A cysteine on a β-strand, flanked by a tyrosine and a proline and lying near a helical leucine, marks the site studied here. The target is an ASCH domain-containing protein from Parachlamydia acanthamoebae, possibly a single domain of it, and the binder is a nanobody (VHH). All structures are modeled, so every effect on binding is a prediction rather than a measurement.

Target sequence: MLDINVEDQFFKLIKQGKKTVEGRLAKSKFLNLAPGDCLRINNQLIVFVQRVDCYPFFRDMLFHEGLKNVLPGCASLDEGENIYYRFYSREDEKKFGVIAVKLKLE

Starting nanobody: QVQLAESGGGLVQPGGSLRLSCSASGGTSGIFLMGWYRQAPGKQRELVASINLNVEDGTNYADSVKGRFTISRDNVEKRVYLEMNNLKPEDTAVYYCNARAEGTQYWGQGTQVTVSS

Predicted complex (target, then binder):
Amino acid sequence: MLDINVEDQFFKLIKQGKKTVEGRLAKSKFLNLAPGDCLRINNQLIVFVQRVDCYPFFRDMLFHEGLKNVLPGCASLDEGENIYYRFYSREDEKKFGVIAVKLKLE
Amino acid sequence: QVQLAESGGGLVQPGGSLRLSCSASGGTSGIFLMGWYRQAPGKQRELVASINLNVEDGTNYADSVKGRFTISRDNVEKRVYLEMNNLKPEDTAVYYCNARAEGTQYWGQGTQVTVSS
Repeated sequence: MLDINVEDQFFKLIKQGKKTVEGRLAKSKFLNLAPGDCLRINNQLIVFVQRVDCYPFFRDMLFHEGLKNVLPGCASLDEGENIYYRFYSREDEKKFGVIAVKLKLE
Repeated sequence: QVQLAESGGGLVQPGGSLRLSCSASGGTSGIFLMGWYRQAPGKQRELVASINLNVEDGTNYADSVKGRFTISRDNVEKRVYLEMNNLKPEDTAVYYCNARAEGTQYWGQGTQVTVSS
């Protein structure tokens, strides 16, 4: 089981079933995820991995997965990118790429 | 239809070395990430190493192989290598090549690596 922390506003959207995709840098711990694996979010919520897919950049992920599924309430891809760049550098994005984890609530 | 071909597996004594190779063929233009996973009997498949083909230094390693294994790429072809040094019995597994394009991935059939005295 992998433990992750998610900012409170996005955590609430996950619990509500509105945010169904979690985006991260494609680092080893996320590349290890497979369908059926468990995530524990904020030591509170257990969700299951439905699938994982990779993209070169966050913008590609937001476009392909759907902005509403990754960042519900976000108005544009530009805004969505800027949200991710608050947490991740463009250098790391270029170096690792990004990973989308499709979540399934139980 | 991307196809992945692995080679270089075999039987080796502890402390020995092997070099795995994986080449991608077919519609490969969208592949940007390649790597190696391994699966030992009764264990889950785990990441060994990955490399981002779009950058010079975009490598990832599992903690268990850092300092012993090196992933590298061909500069021209969609081909990656895994140099495995100082091999240990716990490295015994089927090693699978993995390739990823936007929103999809591909797997090789695997090559057996056995580390035994």

Residues are numbered sequentially along each chain, not by an antibody scheme. In the starting model, the nanobody's CDR1 and CDR3 cover the target's Cys54, Tyr55 and Pro56. CDR2 meets the target's Lys94 and Lys95, while framework residues lie against the stretch from Ala26 to Asn32. Each mutant is made from and compared with the template, meaning the best nanobody so far, which changes only where stated.

## Mutant 1: positions 33, 52 and 57

Basically, Leu33→Phe + Asn52→Pro + Asp57→Asn pushes predicted binding sharply downward. No reliable complex emerges. In the template, Leu33 of CDR1 grazes the target's Leu31, Cys54 and Phe96. In CDR2, Asn52 hydrogen-bonds to the backbone of target Lys94 and Lys95, and Asp57 brushes Lys95. Proline cannot donate those bonds, but the loss cannot be assigned to any one substitution.

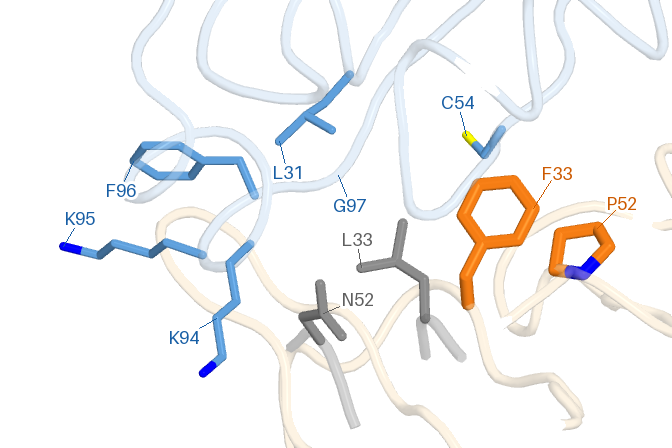
Leu33→Phe and Asn52→Pro near target Leu31, Cys54, Lys94, Lys95 and Phe96, with old side chains in gray, new ones in orange and target residues in blue. In every panel, a dashed line is a polar contact in that particular model; the text counts only contacts that most of the models share.

## Mutant 2: position 33

Should Leu33→Thr be adopted, the target is expected to be held much more weakly. Threonine keeps none of leucine's light contacts steadily, and framework Leu47 stops packing against target Ser28. A short, polar side chain probably suits this nonpolar patch poorly.

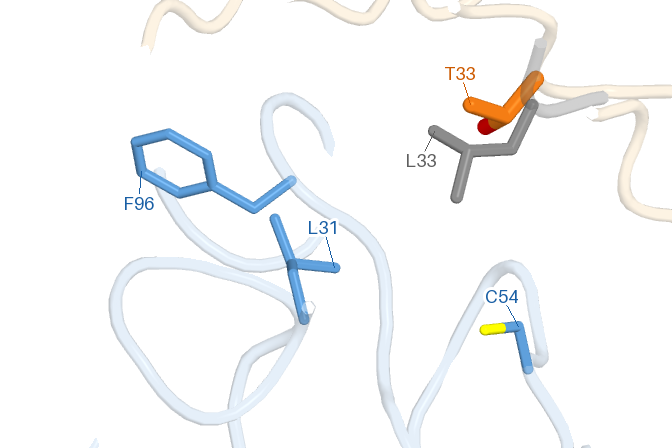
Leu33→Thr beside target Leu31, Cys54 and Phe96.

## Mutant 3: position 52

Affinity for the target after Asn52→Ile is predicted to be greatly reduced. The nanobody no longer settles into a dependable pose. Isoleucine is close to asparagine in size but lacks its amide, which suggests that hydrogen bonding to the target backbone at Lys94 and Lys95 helps anchor CDR2.

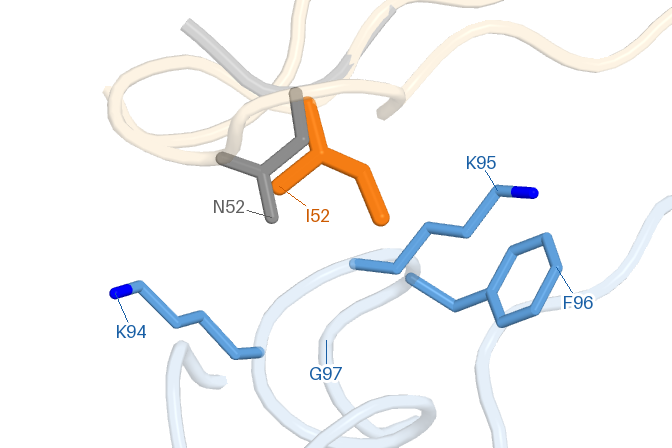
Asn52→Ile overlaid on the template's pose, with target Lys94, Lys95, Phe96 and Gly97.

## Mutant 4: position 33

Leu33→Ile pushes predicted binding upward. Where leucine only skims three target residues, isoleucine packs directly against Cys54. Threonine has the same β-branching, so the gain probably depends on combining that shape with a larger, wholly nonpolar surface. This mutant becomes the template.

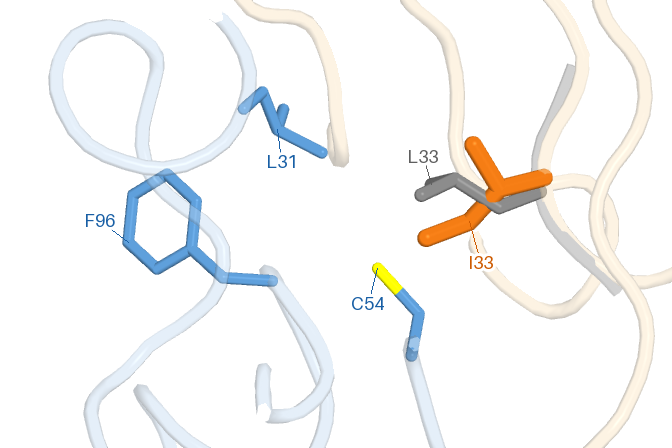
Leu33→Ile beside target Leu31, Cys54 and Phe96.

## Mutant 5: position 58

With Gly58→Asn, the target is expected to be held far more weakly. Gly58 of CDR2 makes only glancing contact with target Lys95, yet the mutant has no trustworthy pose. The loop may need a backbone conformation, or a close approach, that glycine permits most easily.

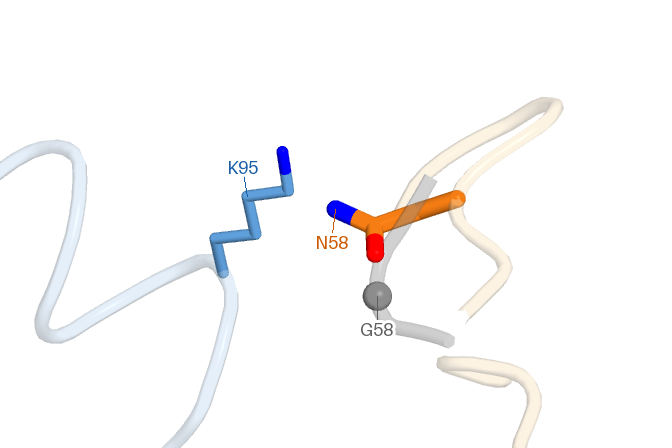
Gly58→Asn next to target Lys95.

## Mutant 6: position 32

Computed affinity after Phe32→Leu is much reduced. The CDR1 phenylalanine spans the target's Cys54, Tyr55 and Pro56, whereas leucine reaches only the last two. Gly103 in CDR3 also loses its backbone hydrogen bond to target Cys54, although Arg100 gains a bond to the backbone of target Leu31. The broad ring appears to help seat both loops on the strand.

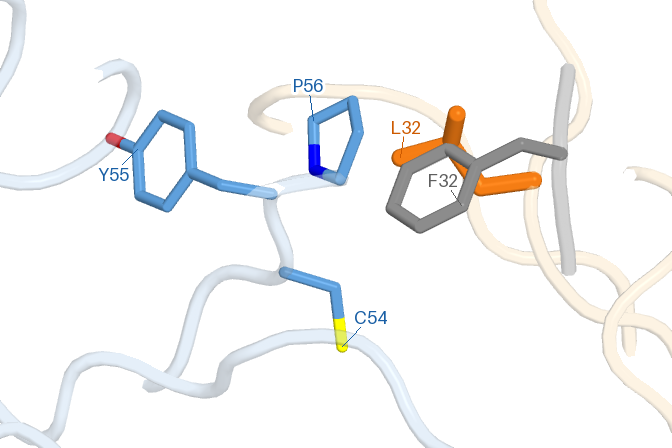
Phe32→Leu against target Cys54, Tyr55 and Pro56.

## Mutant 7: position 55

Val55→Leu drives modeled binding steeply downward. Valine in CDR2 rests against the target's Lys94 and Lys95, but with leucine no convincing complex forms. The longer side chain may not fit this part of the loop.

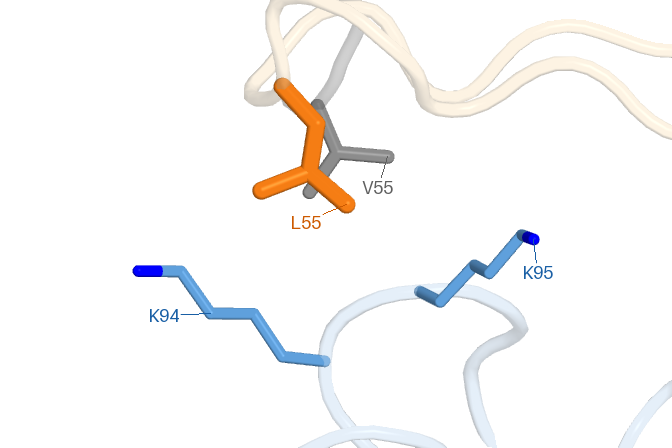
Val55→Leu beside target Lys94 and Lys95.

## Mutant 8: position 55

Should Val55→Thr be adopted, the target is predicted to be held more tightly. Threonine preserves valine's compact shape and its packing on both target lysines, and adds a hydrogen bond to the Lys95 backbone. Framework Asn60 also gains a hydrogen bond to target Ser28 and packing against Leu31. These additions plausibly explain the gain, and the mutant becomes the template.

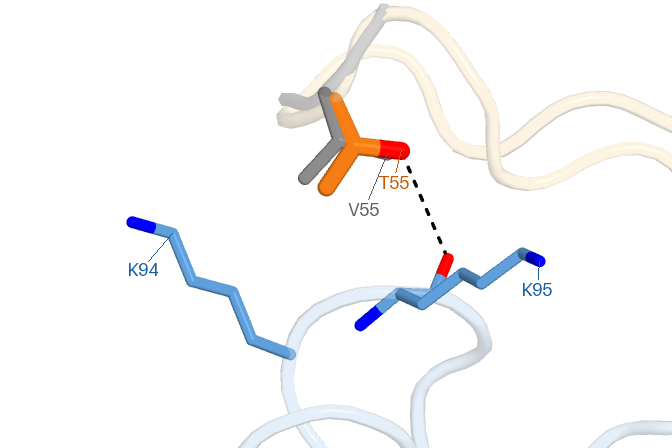
Val55→Thr beside target Lys94 and Lys95.

## Mutant 9: position 100

Predicted affinity after Arg100→Lys is essentially unchanged. Both CDR3 side chains pack against the target's Leu31 and Cys54, so the contact probably relies on their hydrocarbon stems more than on arginine's guanidinium group. The template keeps arginine.

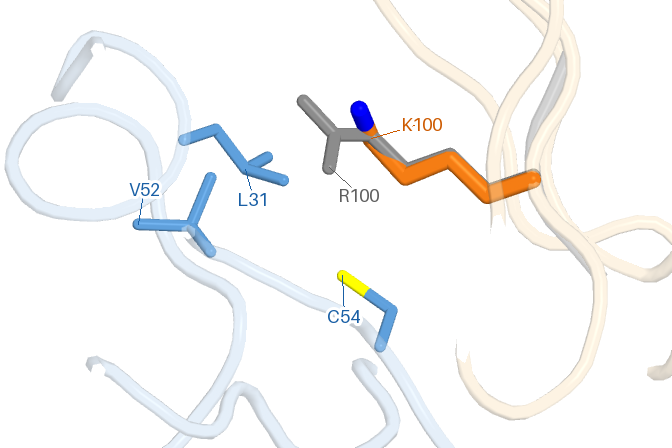
Arg100→Lys near target Leu31, Val52 and Cys54.

## Mutant 10: positions 57, 58 and 59

Asp57→Glu + Gly58→Trp + Thr59→Val pushes predicted binding far downward. Tryptophan packs against target Lys95, but position 57 loses its packing on that lysine and position 59 its faint contact with target Phe96. The nanobody's Asn52 and Asn60 lose hydrogen bonds to the backbone of target Lys94 and Ala26, respectively, and Thr55 no longer packs on Lys95. Together the substitutions seem to unsettle CDR2.

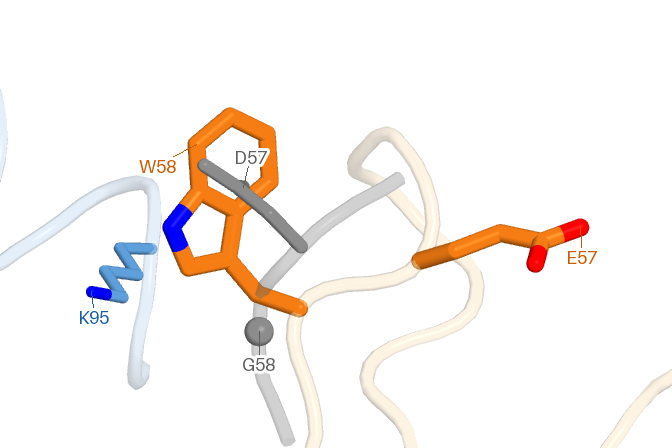
Gly58→Trp and Asp57→Glu around target Lys95.

## Mutant 11: position 58

If Gly58→Lys is adopted, the modeled hold on the target becomes much weaker. No reliable pose is found. A positive charge near target Lys95 may be unwelcome, but neutral asparagine fares badly too, so the loss of glycine itself is the likelier cause.

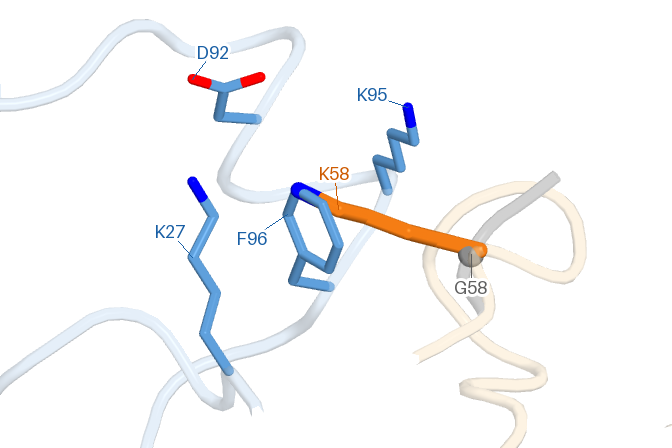
Gly58→Lys overlaid on the template's pose, with target Lys27, Asp92, Lys95 and Phe96.

## Mutant 12: positions 55, 57 and 100

Affinity after Thr55→Pro + Asp57→Gly + Arg100→Phe is predicted to improve. Phenylalanine retains the packing against target Leu31 and Cys54 and extends it to Asp53. Pro55 gives up threonine's contacts, and Gly57 only brushes target Lys95, on which aspartate packed.

The rest of CDR2 engages differently. Asn52 trades its bonds to the backbone of target Lys94 and Lys95 for one to the Phe96 backbone, and packs against Lys95. Gly58 gains a backbone-to-backbone hydrogen bond with that lysine. The reshaped loop, the aromatic ring or both may be responsible, and all three substitutions enter the template.

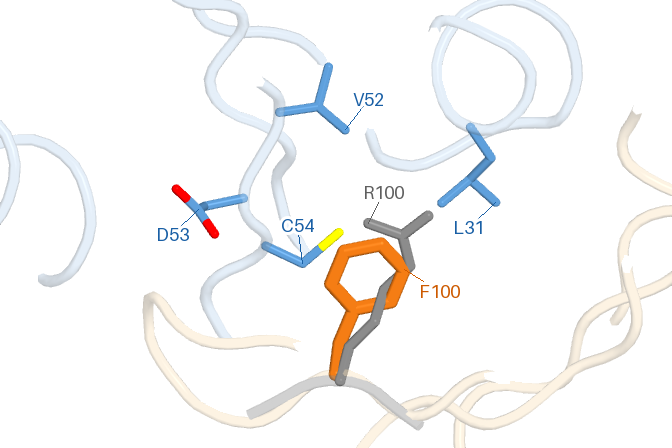
Arg100→Phe against target Leu31, Val52, Asp53 and Cys54.

## Mutant 13: positions 32, 102 and 103

Phe32→Ile + Glu102→His + Gly103→Met sends predicted binding sharply downward. Like leucine before it, Ile32 misses target Cys54. His102 keeps glutamate's contacts with target Tyr55 and His64, including the hydrogen bond to the latter. It removes a like-charge pairing with target Asp60, but loses packing there and on Pro56. Met103 lacks glycine's backbone bond to target Cys54 and only grazes the surface.

The nanobody's Asn60 and Phe100 gain contacts with target Phe96 and Val52, respectively, while framework contacts with target Ser28, Leu31 and Asn32 are lost. Weaker engagement of Cys54 is a plausible cause, though the substitutions cannot be separated.

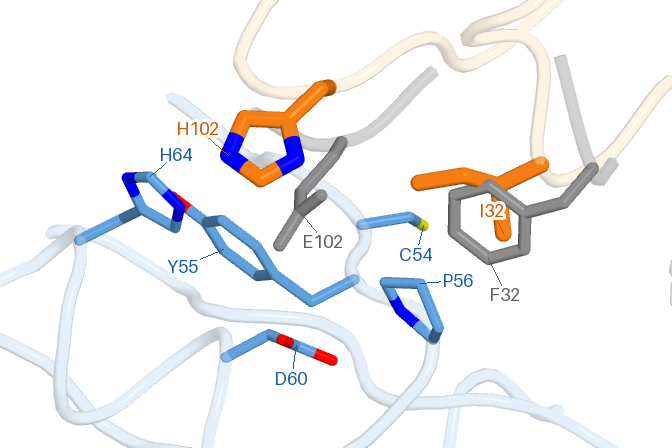
Glu102→His and Phe32→Ile near target Cys54, Tyr55, Pro56, Asp60 and His64.

## Mutant 14: positions 33, 54 and 104

Should Ile33→Leu + Asn54→Arg + Thr104→Asn be adopted, the target is expected to be held much more weakly. Leu33 still packs against target Cys54, and position 104 in CDR3 still just reaches target Asp53. Position 54 in CDR2 switches from target Lys94 to Pro56. Framework Asn60 and Tyr61 lose their hydrogen bonds to target Ser28, and Phe100 leaves target Leu31. This suggests a shift across the interface, with no single substitution clearly responsible.

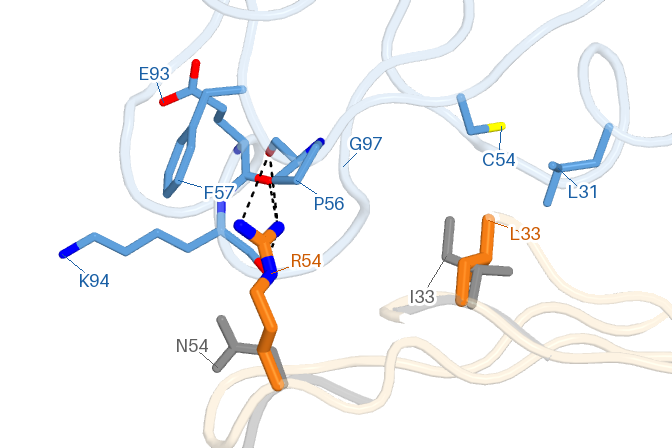
Asn54→Arg and Ile33→Leu with target Leu31, Cys54, Pro56 and Lys94.

## Mutant 15: position 104

Computed affinity after Thr104→Gln is about the same. Either side chain makes only marginal contact with target Asp53, consistent with a tolerant position at the rim. The template keeps threonine.

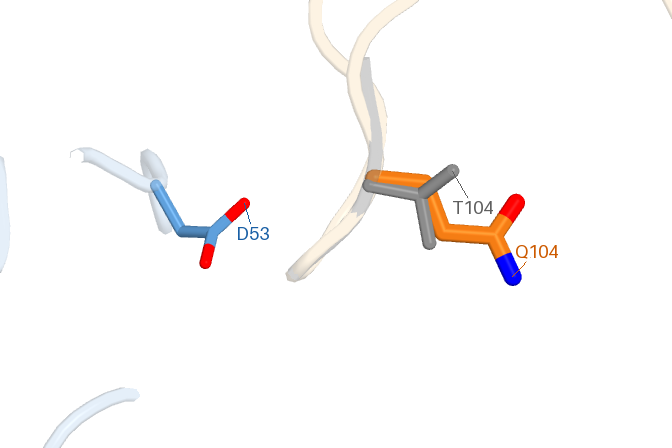
Thr104→Gln near target Asp53.

## Mutant 16: position 32

Phe32→Met pushes predicted binding downward, though less than leucine does. Methionine reaches the target's Cys54, Tyr55 and Pro56, as phenylalanine does, and the nanobody's Asn54 gains a hydrogen bond to the backbone of target Lys94. These contacts do not explain the decline. A flexible chain may simply fit the patch less well than a rigid ring.

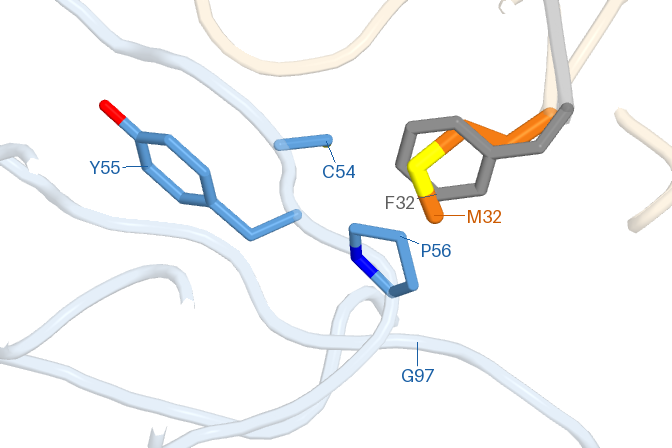
Phe32→Met against target Cys54, Tyr55, Pro56 and Gly97.

## Mutant 17: position 54

With Asn54→Glu, the target is predicted to be held far more weakly. Asparagine packs against target Lys94, and although glutamate could in principle pair with that lysine, no credible pose results. The position may favor a short, neutral side chain over a long, charged one.

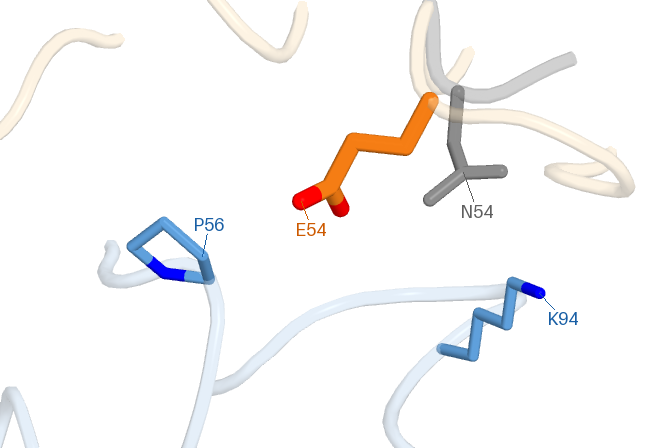
Asn54→Glu overlaid on the template's pose, with target Pro56 and Lys94.

## Mutant 18: positions 52, 57 and 58

Modeled affinity after Asn52→Gln + Gly57→Glu + Gly58→Lys is greatly reduced. Without a dependable pose, neither Asn52's bond to target Phe96 nor Gly58's bond to target Lys95 can be confirmed. Gly58→Lys is damaging alone in an earlier template and may be enough here, leaving the other two effects unresolved.

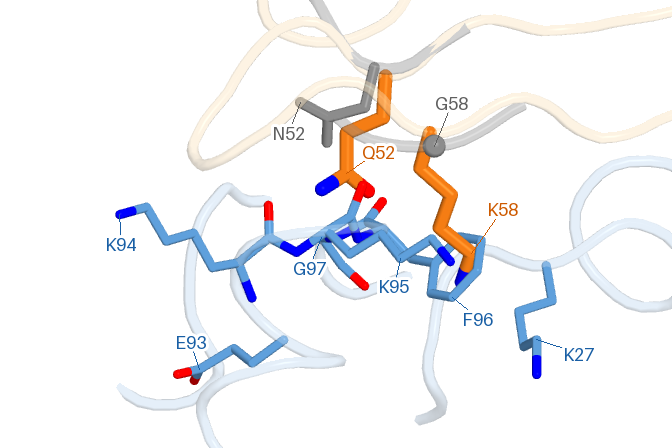
Asn52→Gln and Gly58→Lys overlaid on the template's pose, with target Lys27, Lys94, Lys95 and Phe96.

## The final design and the target's preferences

Mutant 12 is the best design overall. It differs from the starting nanobody by Leu33→Ile + Val55→Pro + Asp57→Gly + Arg100→Phe. Its interface is modeled with confidence, and its predicted binding is far better than at the start.

Final nanobody: QVQLAESGGGLVQPGGSLRLSCSASGGTSGIFIMGWYRQAPGKQRELVASINLNPEGGTNYADSVKGRFTISRDNVEKRVYLEMNNLKPEDTAVYYCNAFAEGTQYWGQGTQVTVSS

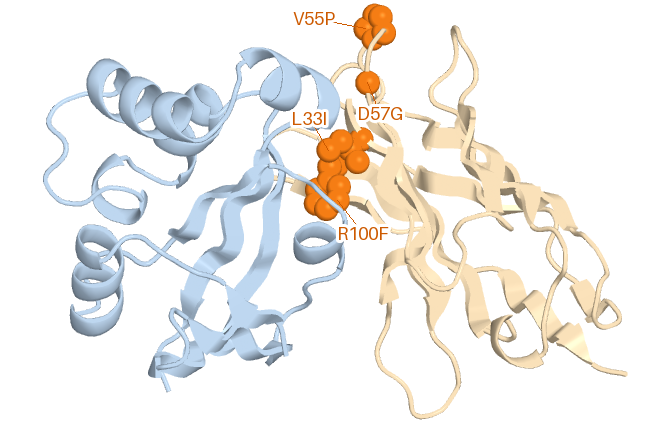
The final complex, with the target in pale blue, the nanobody in pale orange and the side chains that differ from the start as orange spheres.

Around target Cys54, the predictions favor close nonpolar packing: an aromatic ring at nanobody position 32 and isoleucine at 33. Position 100 needs only to present a hydrocarbon surface, as far as these mutants show, and phenylalanine there is part of the best combination. Gly103 and Gln105 bond to the backbone of the same target strand, while Glu102 reaches target His64. Position 104 accepts either threonine or glutamine.

Along the target's Lys94 to Phe96, the predictions favor a compact CDR2 that hydrogen-bonds to the backbone, with asparagine at 52 and 54 and glycine at 58. Threonine outperforms valine at 55, and Pro55 with Gly57 is supported only in combination with Phe100. Framework Tyr37, Leu47, Asn60 and Tyr61 hold the target's Ala26 to Asn32 segment, although none is varied here.

The predictions disfavor aliphatic replacements for Phe32, threonine at 33, isoleucine at 52, glutamate at 54, leucine at 55 and every side chain tried at 58.